Shaping an antibody Fv against a Deinococcus N-acetyltransferase

The site on this Deinococcus N-acetyltransferase poses a problem of mixed chemistry. Its helices, strands and loops place oily side chains beside charged and polar ones. Covering an oily group is generally favorable, but covering a polar group takes away its water, a cost the binder must repay with a suitable partner.

Target sequence: MSDITIRNQTELKHYEAVLNGEVVAFAEYRPLEGAVMFAHTEVNESIEGKGIGSALIRQALDETRAAGKWVIPMCPFVVGFIQRHPEYVEAVNPQHRRIFGI

Starting Fv: VH: EVQLVQSGGDLVQPGGSLRLSCAVSGFTDSIQVMTWVRQAPGRGLEWVSLIFMEEYERYADSVKGRFTISRDNSKNTLYLQMNSLRVEDTAVYYCARLELSATETNFNVYWGQGTLVTVSS VL: DIQMTQSPSALSASVGDRVTITCQASQDKKPLKNWYQQKPGKAPKLLIYDYSNLQTGVPSRFSGGGSGTDFTFTISSLQPEDIATYYCHQGNRQGLTFGQGTKVELK

Folding the sequences together gives this model.
Amino acid sequence: MSDITIRNQTELKHYEAVLNGEVVAFAEYRPLEGAVMFAHTEVNESIEGKGIGSALIRQALDETRAAGKWVIPMCPFVVGFIQRHPEYVEAVNPQHRRIFGI
Amino acid sequence: EVQLVQSGGDLVQPGGSLRLSCAVSGFTDSIQVMTWVRQAPGRGLEWVSLIFMEEYERYADSVKGRFTISRDNSKNTLYLQMNSLRVEDTAVYYCARLELSATETNFNVYWGQGTLVTVSS
Amino acid sequence: DIQMTQSPSALSASVGDRVTITCQASQDKKPLKNWYQQKPGKAPKLLIYDYSNLQTGVPSRFSGGGSGTDFTFTISSLQPEDIATYYCHQGNRQGLTFGQGTKVELK
Repeated sequence: MSDITIRNQTELKHYEAVLNGEVVAFAEYRPLEGAVMFAHTEVNESIEGKGIGSALIRQALDETRAAGKWVIPMCPFVVGFIQRHPEYVEAVNPQHRRIFGI
Repeated sequence: EVQLVQSGGDLVQPGGSLRLSCAVSGFTDSIQVMTWVRQAPGRGLEWVSLIFMEEYERYADSVKGRFTISRDNSKNTLYLQMNSLRVEDTAVYYCARLELSATETNFNVYWGQGTLVTVSS
Repeated sequence: DIQMTQSPSALSASVGDRVTITCQASQDKKPLKNWYQQKPGKAPKLLIYDYSNLQTGVPSRFSGGGSGTDFTFTISSLQPEDIATYYCHQGNRQGLTFGQGTKVELK
């Protein structure tokens, strides 16, 4: 319904949110054996507060988990998302949770 | 096996600057934290700074604004740039590398040999 | 920074004695809780990670326990080579904190 498209640019190693042909948020990642490390998230100032960053991260984490891989939340934005949505704690390897404060 | 070899310690006057180096070899591709920990003579261990992978830096309050952690991946070397040095910065400085497997519970900590920084008039 | 209170700051014990060191953190931010041994002139050595996990190659007389802000370190039967200073430690990606240390000496 929304103009927002969220897609995984696998060659660029980031998820991106596109609004009216413009990338307005992205989440960079590094694939590792058995895991995906989310290293950096940017959300354009013009769309802050509209839940686009959260929608971006939700889809990225859902797809990572569906692929049977652990999430490594290096990025503070992703840590914050998990803290607000505790059901995603299980996506993070239990042994890493204390390092990330979740 | 991972090895950390430190250099750059010296005698420096208050207000001066110094850069410490920590060359890393034998490491594996992993989640890693590089850190600086110092120990003043006769005192306990004090955390100074960390860099998480290549993107996330933190500093102890006592050094914030004066010290900068960085790394040069082409040389596999961790740096600590210390500016505006004070007498209370006198310590042995250790670098350390914490490694975690992405998928397993292995946890390894490797330490450099330590290097002495003396800040004195 | 989180404060770590380690007790005692020093102790004397005989070979074969049980030694217990305690540590209390000012906050529970779900950090990694470790114990380190340091001998004079040497870098610290990790003994126990994440409250109770024994690092590879560490003798079984060393153990750890506790939960939340309170955790303990025990040497079940002190040996001469265990003379060192012991540090509790906690950390996560926000920072690291050490206790002030406990110097263990032979009586």

All structures and binding effects here come from computation, not from measurement. Binder residues are marked VH or VL and numbered sequentially along each chain, without an antibody numbering scheme; residues with no chain label belong to the target. Each candidate makes one swap in the running best and is compared with it. The first running best is the starting Fv, which the model cannot place reliably on the target.

Candidate 1. What does VL L32->V do in CDR-L1?

Result: Predicted affinity is essentially unchanged. Valine keeps the position nonpolar while shortening its reach. The binding pose is uncertain with either residue, so no contacts can be compared, and the leucine stays.

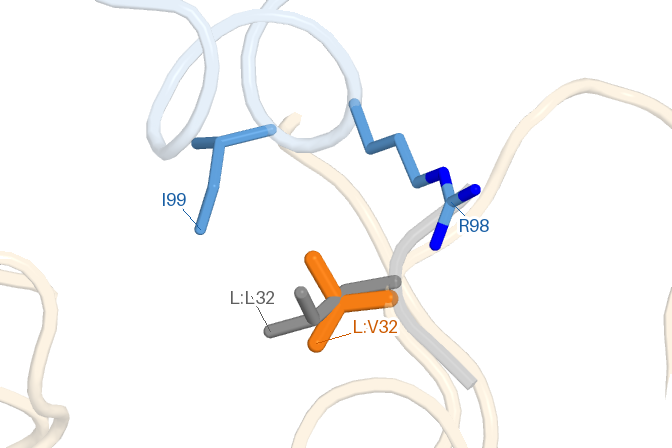
VL L32->V near R98 and I99, with the old side chain gray, the new one orange and target residues blue. In every panel, a dashed line is a polar contact in that particular model; a bond that most other predictions lack is treated as absent in the text.

Candidate 2. How does VH S30->A, in CDR-H1, fare?

Result: The modelled interface is no better or worse. Removing the serine hydroxyl leaves the Fv still without a dependable placement, and the swap is dropped.

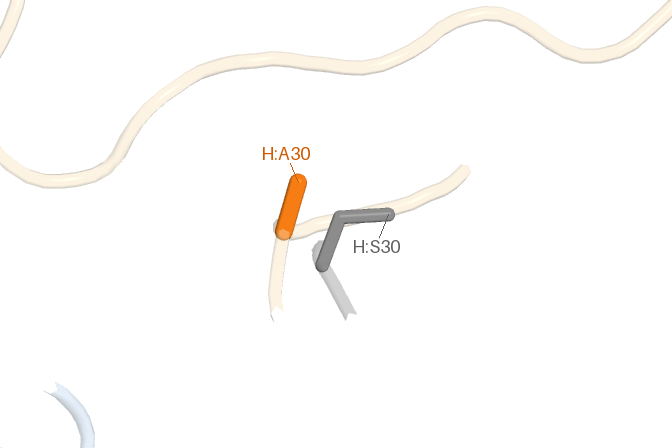
VH S30->A, with no target residue close enough to be drawn.

Candidate 3. What follows from VH E104->A in CDR-H3?

Result: Predicted affinity holds level. The loop loses a negative charge and most of a side chain, yet the pose remains unresolved. The starting Fv is still the running best.

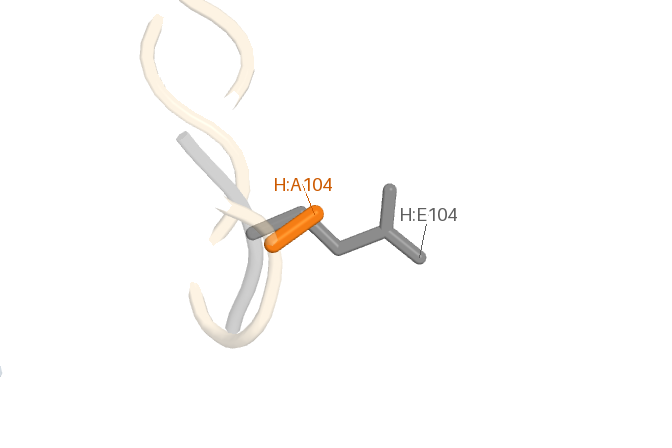
VH E104->A, with no target residue in drawing range.

Candidate 4. And VH E104->D, at the same position?

Result: Again, predicted affinity hardly moves. Aspartate keeps the charge on a shorter side chain, and the pose is as uncertain as before. Neither charge nor length here appears to be what limits the starting Fv, and the glutamate stays.

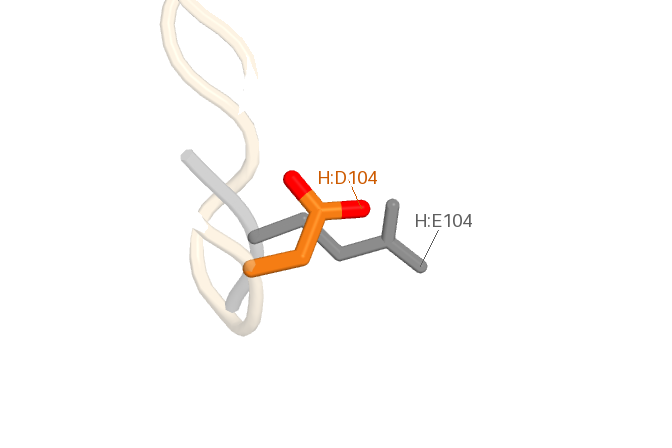
VH E104->D, with no target residue near enough to show.

Candidate 5. What happens with VL P31->S in CDR-L1?

Result: Predicted affinity rises, and this candidate becomes the running best. The Fv now adopts a credible pose, in which VL S31 just grazes R98. So faint a contact is unlikely to explain the gain. Proline restricts the backbone and lacks an amide hydrogen, so replacing it may let the loop settle against the target.

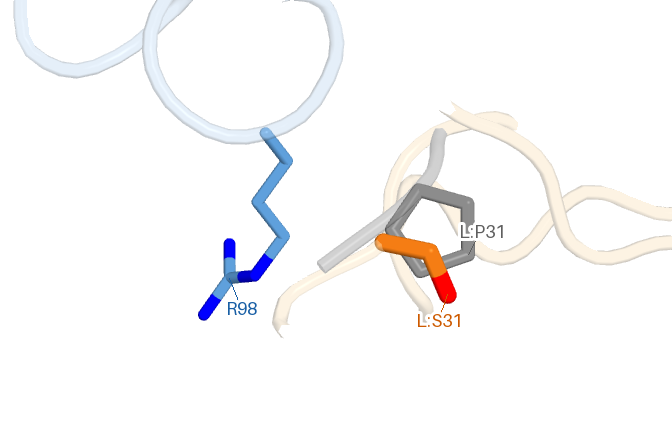
VL P31->S beside R98 of the target.

Candidate 6. How does the design respond to VL Q94->R in CDR-L3?

Result: The modelled interface is about as good as before. Neither glutamine nor arginine keeps a stable contact with the target, so the added charge seems to find no partner. Elsewhere VL K30 comes to rest against I102, without evident benefit. The swap is not kept.

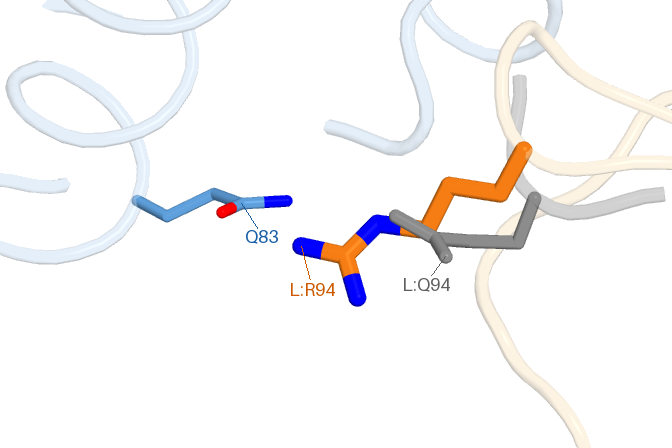
VL Q94->R, shown with the target's Q83.

Candidate 7. What is the effect of VL K30->R in CDR-L1?

Result: There is no appreciable change in predicted affinity. The lysine only brushes R98, G101 and I102, whereas arginine lies more fully against G101 and I102 at the end of the target chain. Either long, positive side chain seems acceptable here, and lysine is retained.

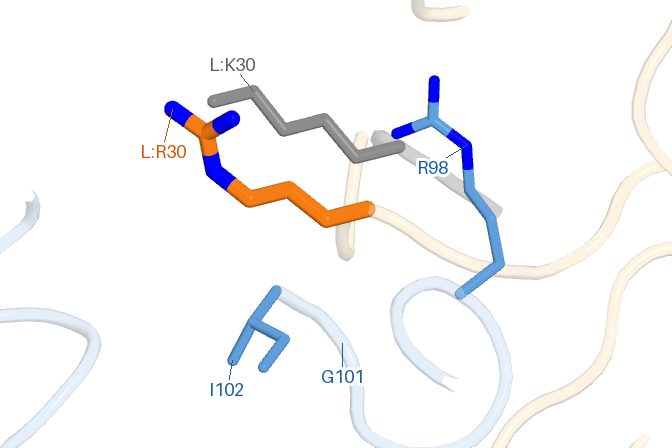
VL K30->R with R98, G101 and I102.

Candidate 8. What comes of VL G91->L in CDR-L3?

Result: Predicted affinity stays about the same. Glycine has only a glancing contact with R98, while leucine reaches the oily side chain of I99. VL K30 also settles against I102 and hydrogen-bonds to its backbone, but VL L32 loses its hold on R98. Gains and losses may cancel, and the glycine stays.

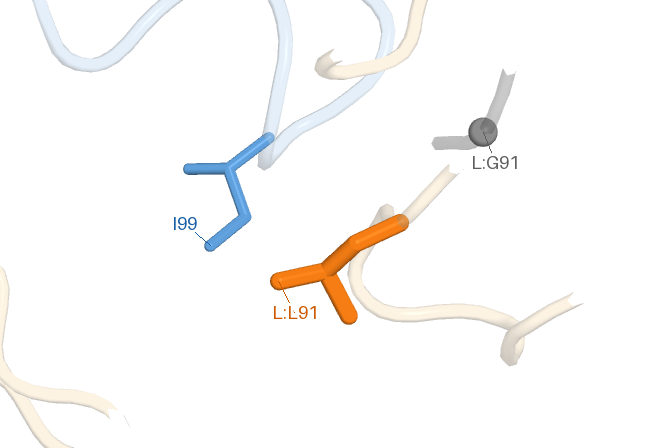
VL G91->L next to I99.

Candidate 9. How does VH I31->L, in CDR-H1, compare?

Result: The modelled interface neither improves nor deteriorates. Isoleucine nestles against I72, M74, H96 and F100; leucine, the same size but branched differently, keeps only I72 and H96. Meanwhile VH E55 picks up M37, VH Y56 picks up M74, and VH T105 leaves Q95. Neighbors may be compensating for the altered shape. The running best keeps isoleucine.

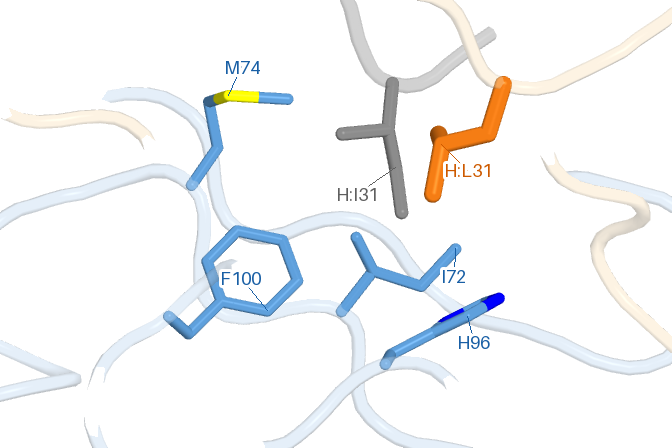
VH I31->L among I72, M74, H96 and F100.

Candidate 10. What does VH L100->K do in CDR-H3?

Result: Predicted affinity falls, and the swap is rejected. Leucine sits against H96 and I99 on a target helix, but with lysine the Fv can no longer be placed reliably. A likely reason is that a flexible, charged side chain is a poor substitute for compact nonpolar bulk on this surface.

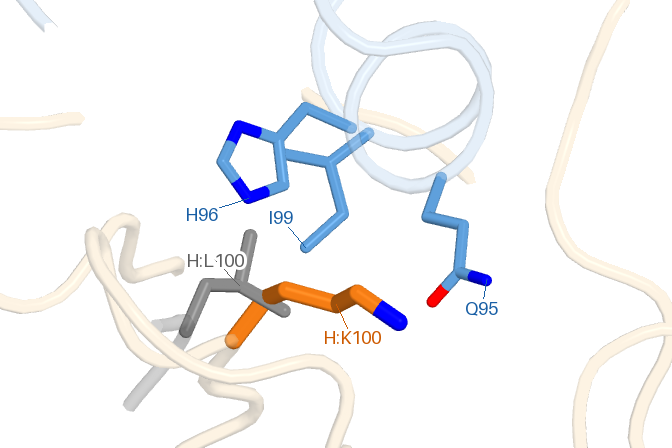
VH L100->K with Q95, H96 and I99.

Candidate 11. What happens with VH A102->L, further along CDR-H3?

Result: The modelled interface improves greatly, giving a new running best. Alanine offers a backbone hydrogen bond to N93. Leucine instead reaches a hydrophobic patch formed by the target's L32, M37, I72 and M74, and the pose shifts. VH I31 gains I99, VH F52 moves from I99 to P76, and VL K30 meets I102. Covering that oily patch plausibly drives the gain, though the reseating of the whole Fv may contribute.

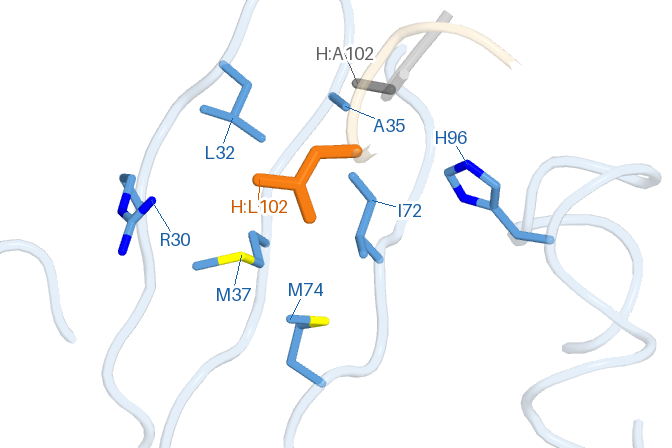
VH A102->L with target residues including L32, M37, I72, M74 and H96.

Candidate 12. How does VL G91->A fare in CDR-L3?

Result: Predicted affinity falls sharply, so glycine remains. Both residues merely skim R98, but further away VH F52 loses P76 and VH L102 loses M37 and M74. The local contacts do not explain the size of the drop. Since the larger leucine was tolerated here before the pose shifted, a simple ban on side chains does not fit; the new arrangement may be more sensitive to this loop's shape.

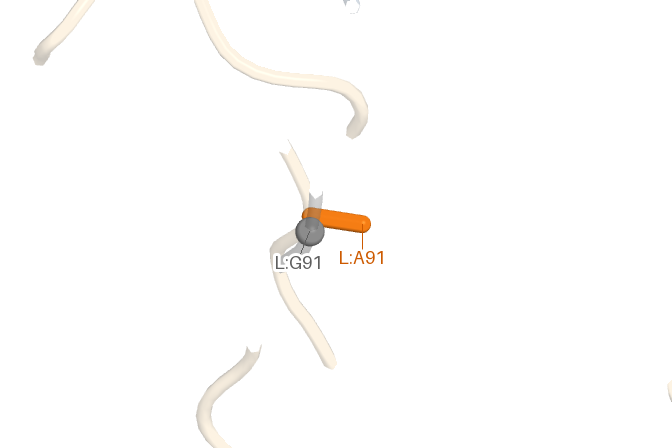
VL G91->A, with the old binder laid onto the new pose and no target residue close enough to be drawn.

Candidate 13. What follows from VH L100->G in CDR-H3?

Result: The modelled interface deteriorates badly, and the swap is discarded. Leucine's close fit to H96 and I99 dwindles to a faint touch, and M74 passes from VH L102 to VH F52. Glycine probably leaves a gap and loosens the loop. Together with the lysine result, this suggests a need for nonpolar bulk at this position.

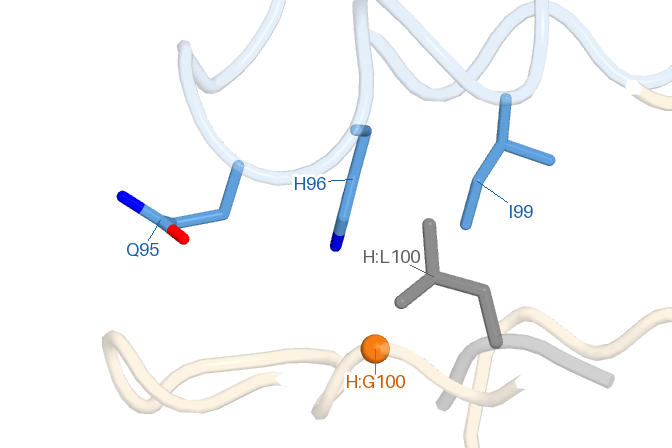
VH L100->G alongside Q95, H96 and I99.

Candidate 14. What is the effect of VL R93->I in CDR-L3?

Result: Predicted affinity rises, and the swap joins the running best. Arginine lies against V79 and F100, and hydrogen-bonds to Q83 and the backbone of F100. Isoleucine gives up those bonds but keeps the packing, along with a backbone-to-backbone hydrogen bond to I99. VH F52 gains M74, while VH L102 loses M37 and M74. The oily V79 and F100 surface may simply suit isoleucine better, with arginine's hydrogen bonds failing to repay the cost of taking its charge out of water.

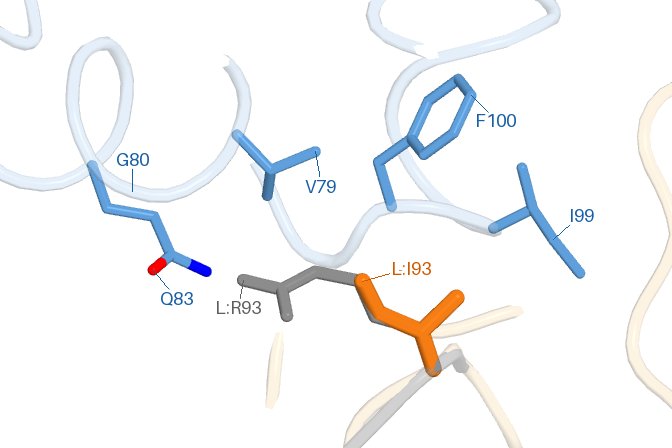
VL R93->I with V79, G80, Q83, I99 and F100.

Candidate 15. How does VH L100->I compare in CDR-H3?

Result: Predicted affinity is much the same. Isoleucine keeps the contact with I99 and gives up the one with H96. Unlike lysine or glycine, it preserves a branched, oily side chain against I99, which seems to be the main requirement. Leucine is carried forward.

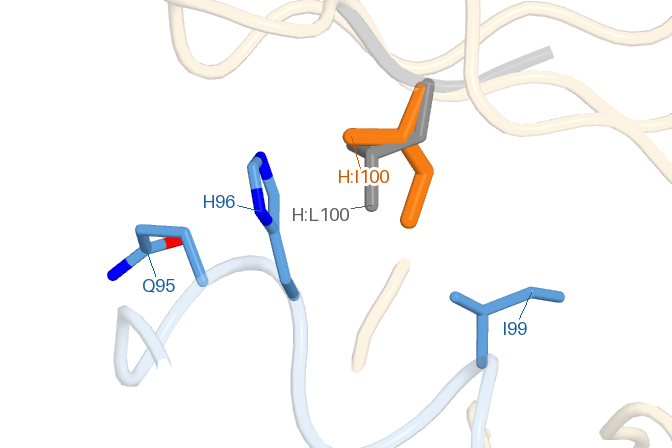
VH L100->I near Q95, H96 and I99.

Candidate 16. What comes of VL N92->V in CDR-L3?

Result: There is a large fall in predicted affinity, and asparagine stays. Asparagine contacts I99 and G101, valine only I99. VH V33 also loses I99, VL K30 loses G101, and the backbone hydrogen bond from VH S101 to H96 disappears. New contacts of VH E55 with H40 and VH F107 with I99 do not make up for this. Valine branches close to the backbone and may distort the loop, disturbing the fit of both chains.

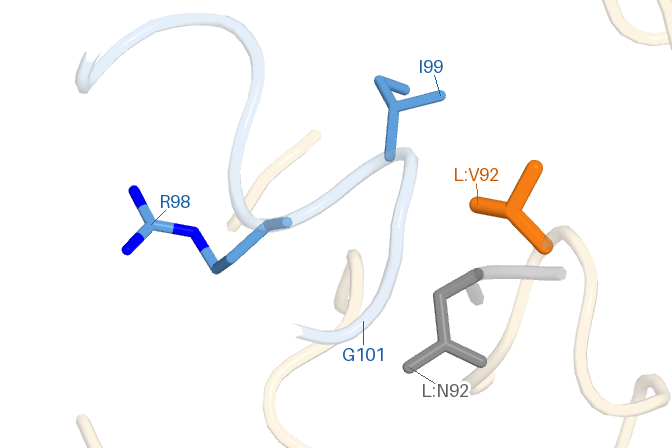
VL N92->V with R98, I99 and G101.

Candidate 17. What does VH V33->W do in CDR-H1?

Result: The modelled interface deteriorates markedly, and the swap is not kept. Both side chains contact I99, but with tryptophan VH D29 loses its salt bridge to R30, VH I31 loses F100, and VH F52 loses P76. The only gain is VL Y51 against R98. The large ring probably crowds a space that valine already fills, pushing neighboring residues off the target.

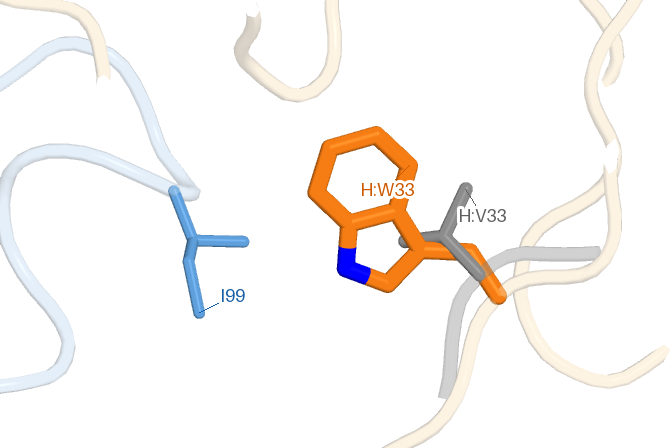
VH V33->W beside I99, with the old binder laid onto the new pose.

The best design overall is candidate 14, which carries VL P31->S, VH A102->L and VL R93->I. Its predicted affinity is far above that of the start, and its interface is modelled with confidence.

Final Fv: VH: EVQLVQSGGDLVQPGGSLRLSCAVSGFTDSIQVMTWVRQAPGRGLEWVSLIFMEEYERYADSVKGRFTISRDNSKNTLYLQMNSLRVEDTAVYYCARLELSLTETNFNVYWGQGTLVTVSS VL: DIQMTQSPSALSASVGDRVTITCQASQDKKSLKNWYQQKPGKAPKLLIYDYSNLQTGVPSRFSGGGSGTDFTFTISSLQPEDIATYYCHQGNIQGLTFGQGTKVELK

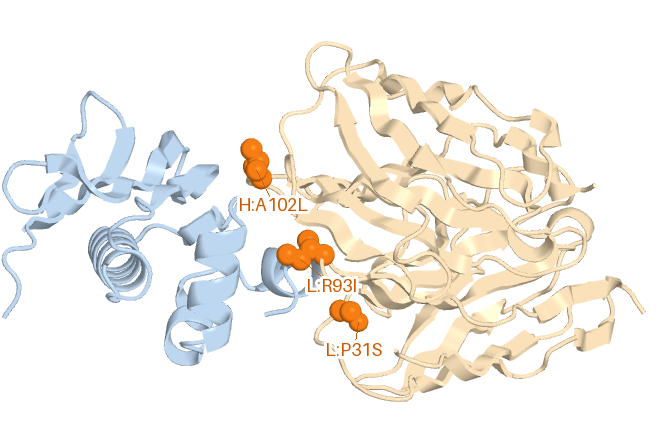
The whole final complex, with the target pale blue, the binder pale orange and the side chains that differ from the start as orange spheres.

What does this target want from a binder? The predictions favor a close nonpolar fit around I99 and F100 and across the neighboring I72, M74, P76 and V79. That means a branched, oily residue at VH 100, leucine or isoleucine, against I99; leucine at VH 102, which finishes against I72; and isoleucine at VL 93, against V79 and F100. VH I31 and the compact VH V33 help enclose I99, while VH F52, M53 and Y56 cover M74 and P76 between them, although these CDR-H2 positions are untested.

Polar contacts complete the modelled interface. VH D29 forms a salt bridge with R30, and VL D50 with R98. Backbone hydrogen bonds link VH S101 and L102 to H96, and VL I93 to I99. In the light-chain loops, the predictions favor serine over proline at VL 31 and, in the final pose, keeping VL G91 and N92.

They argue against lysine or glycine at VH 100, tryptophan at VH 33, alanine at VL 91 and valine at VL 92. Extra hydrophobicity appears to pay where the side chain fits an oily surface and leaves the surrounding loops well seated.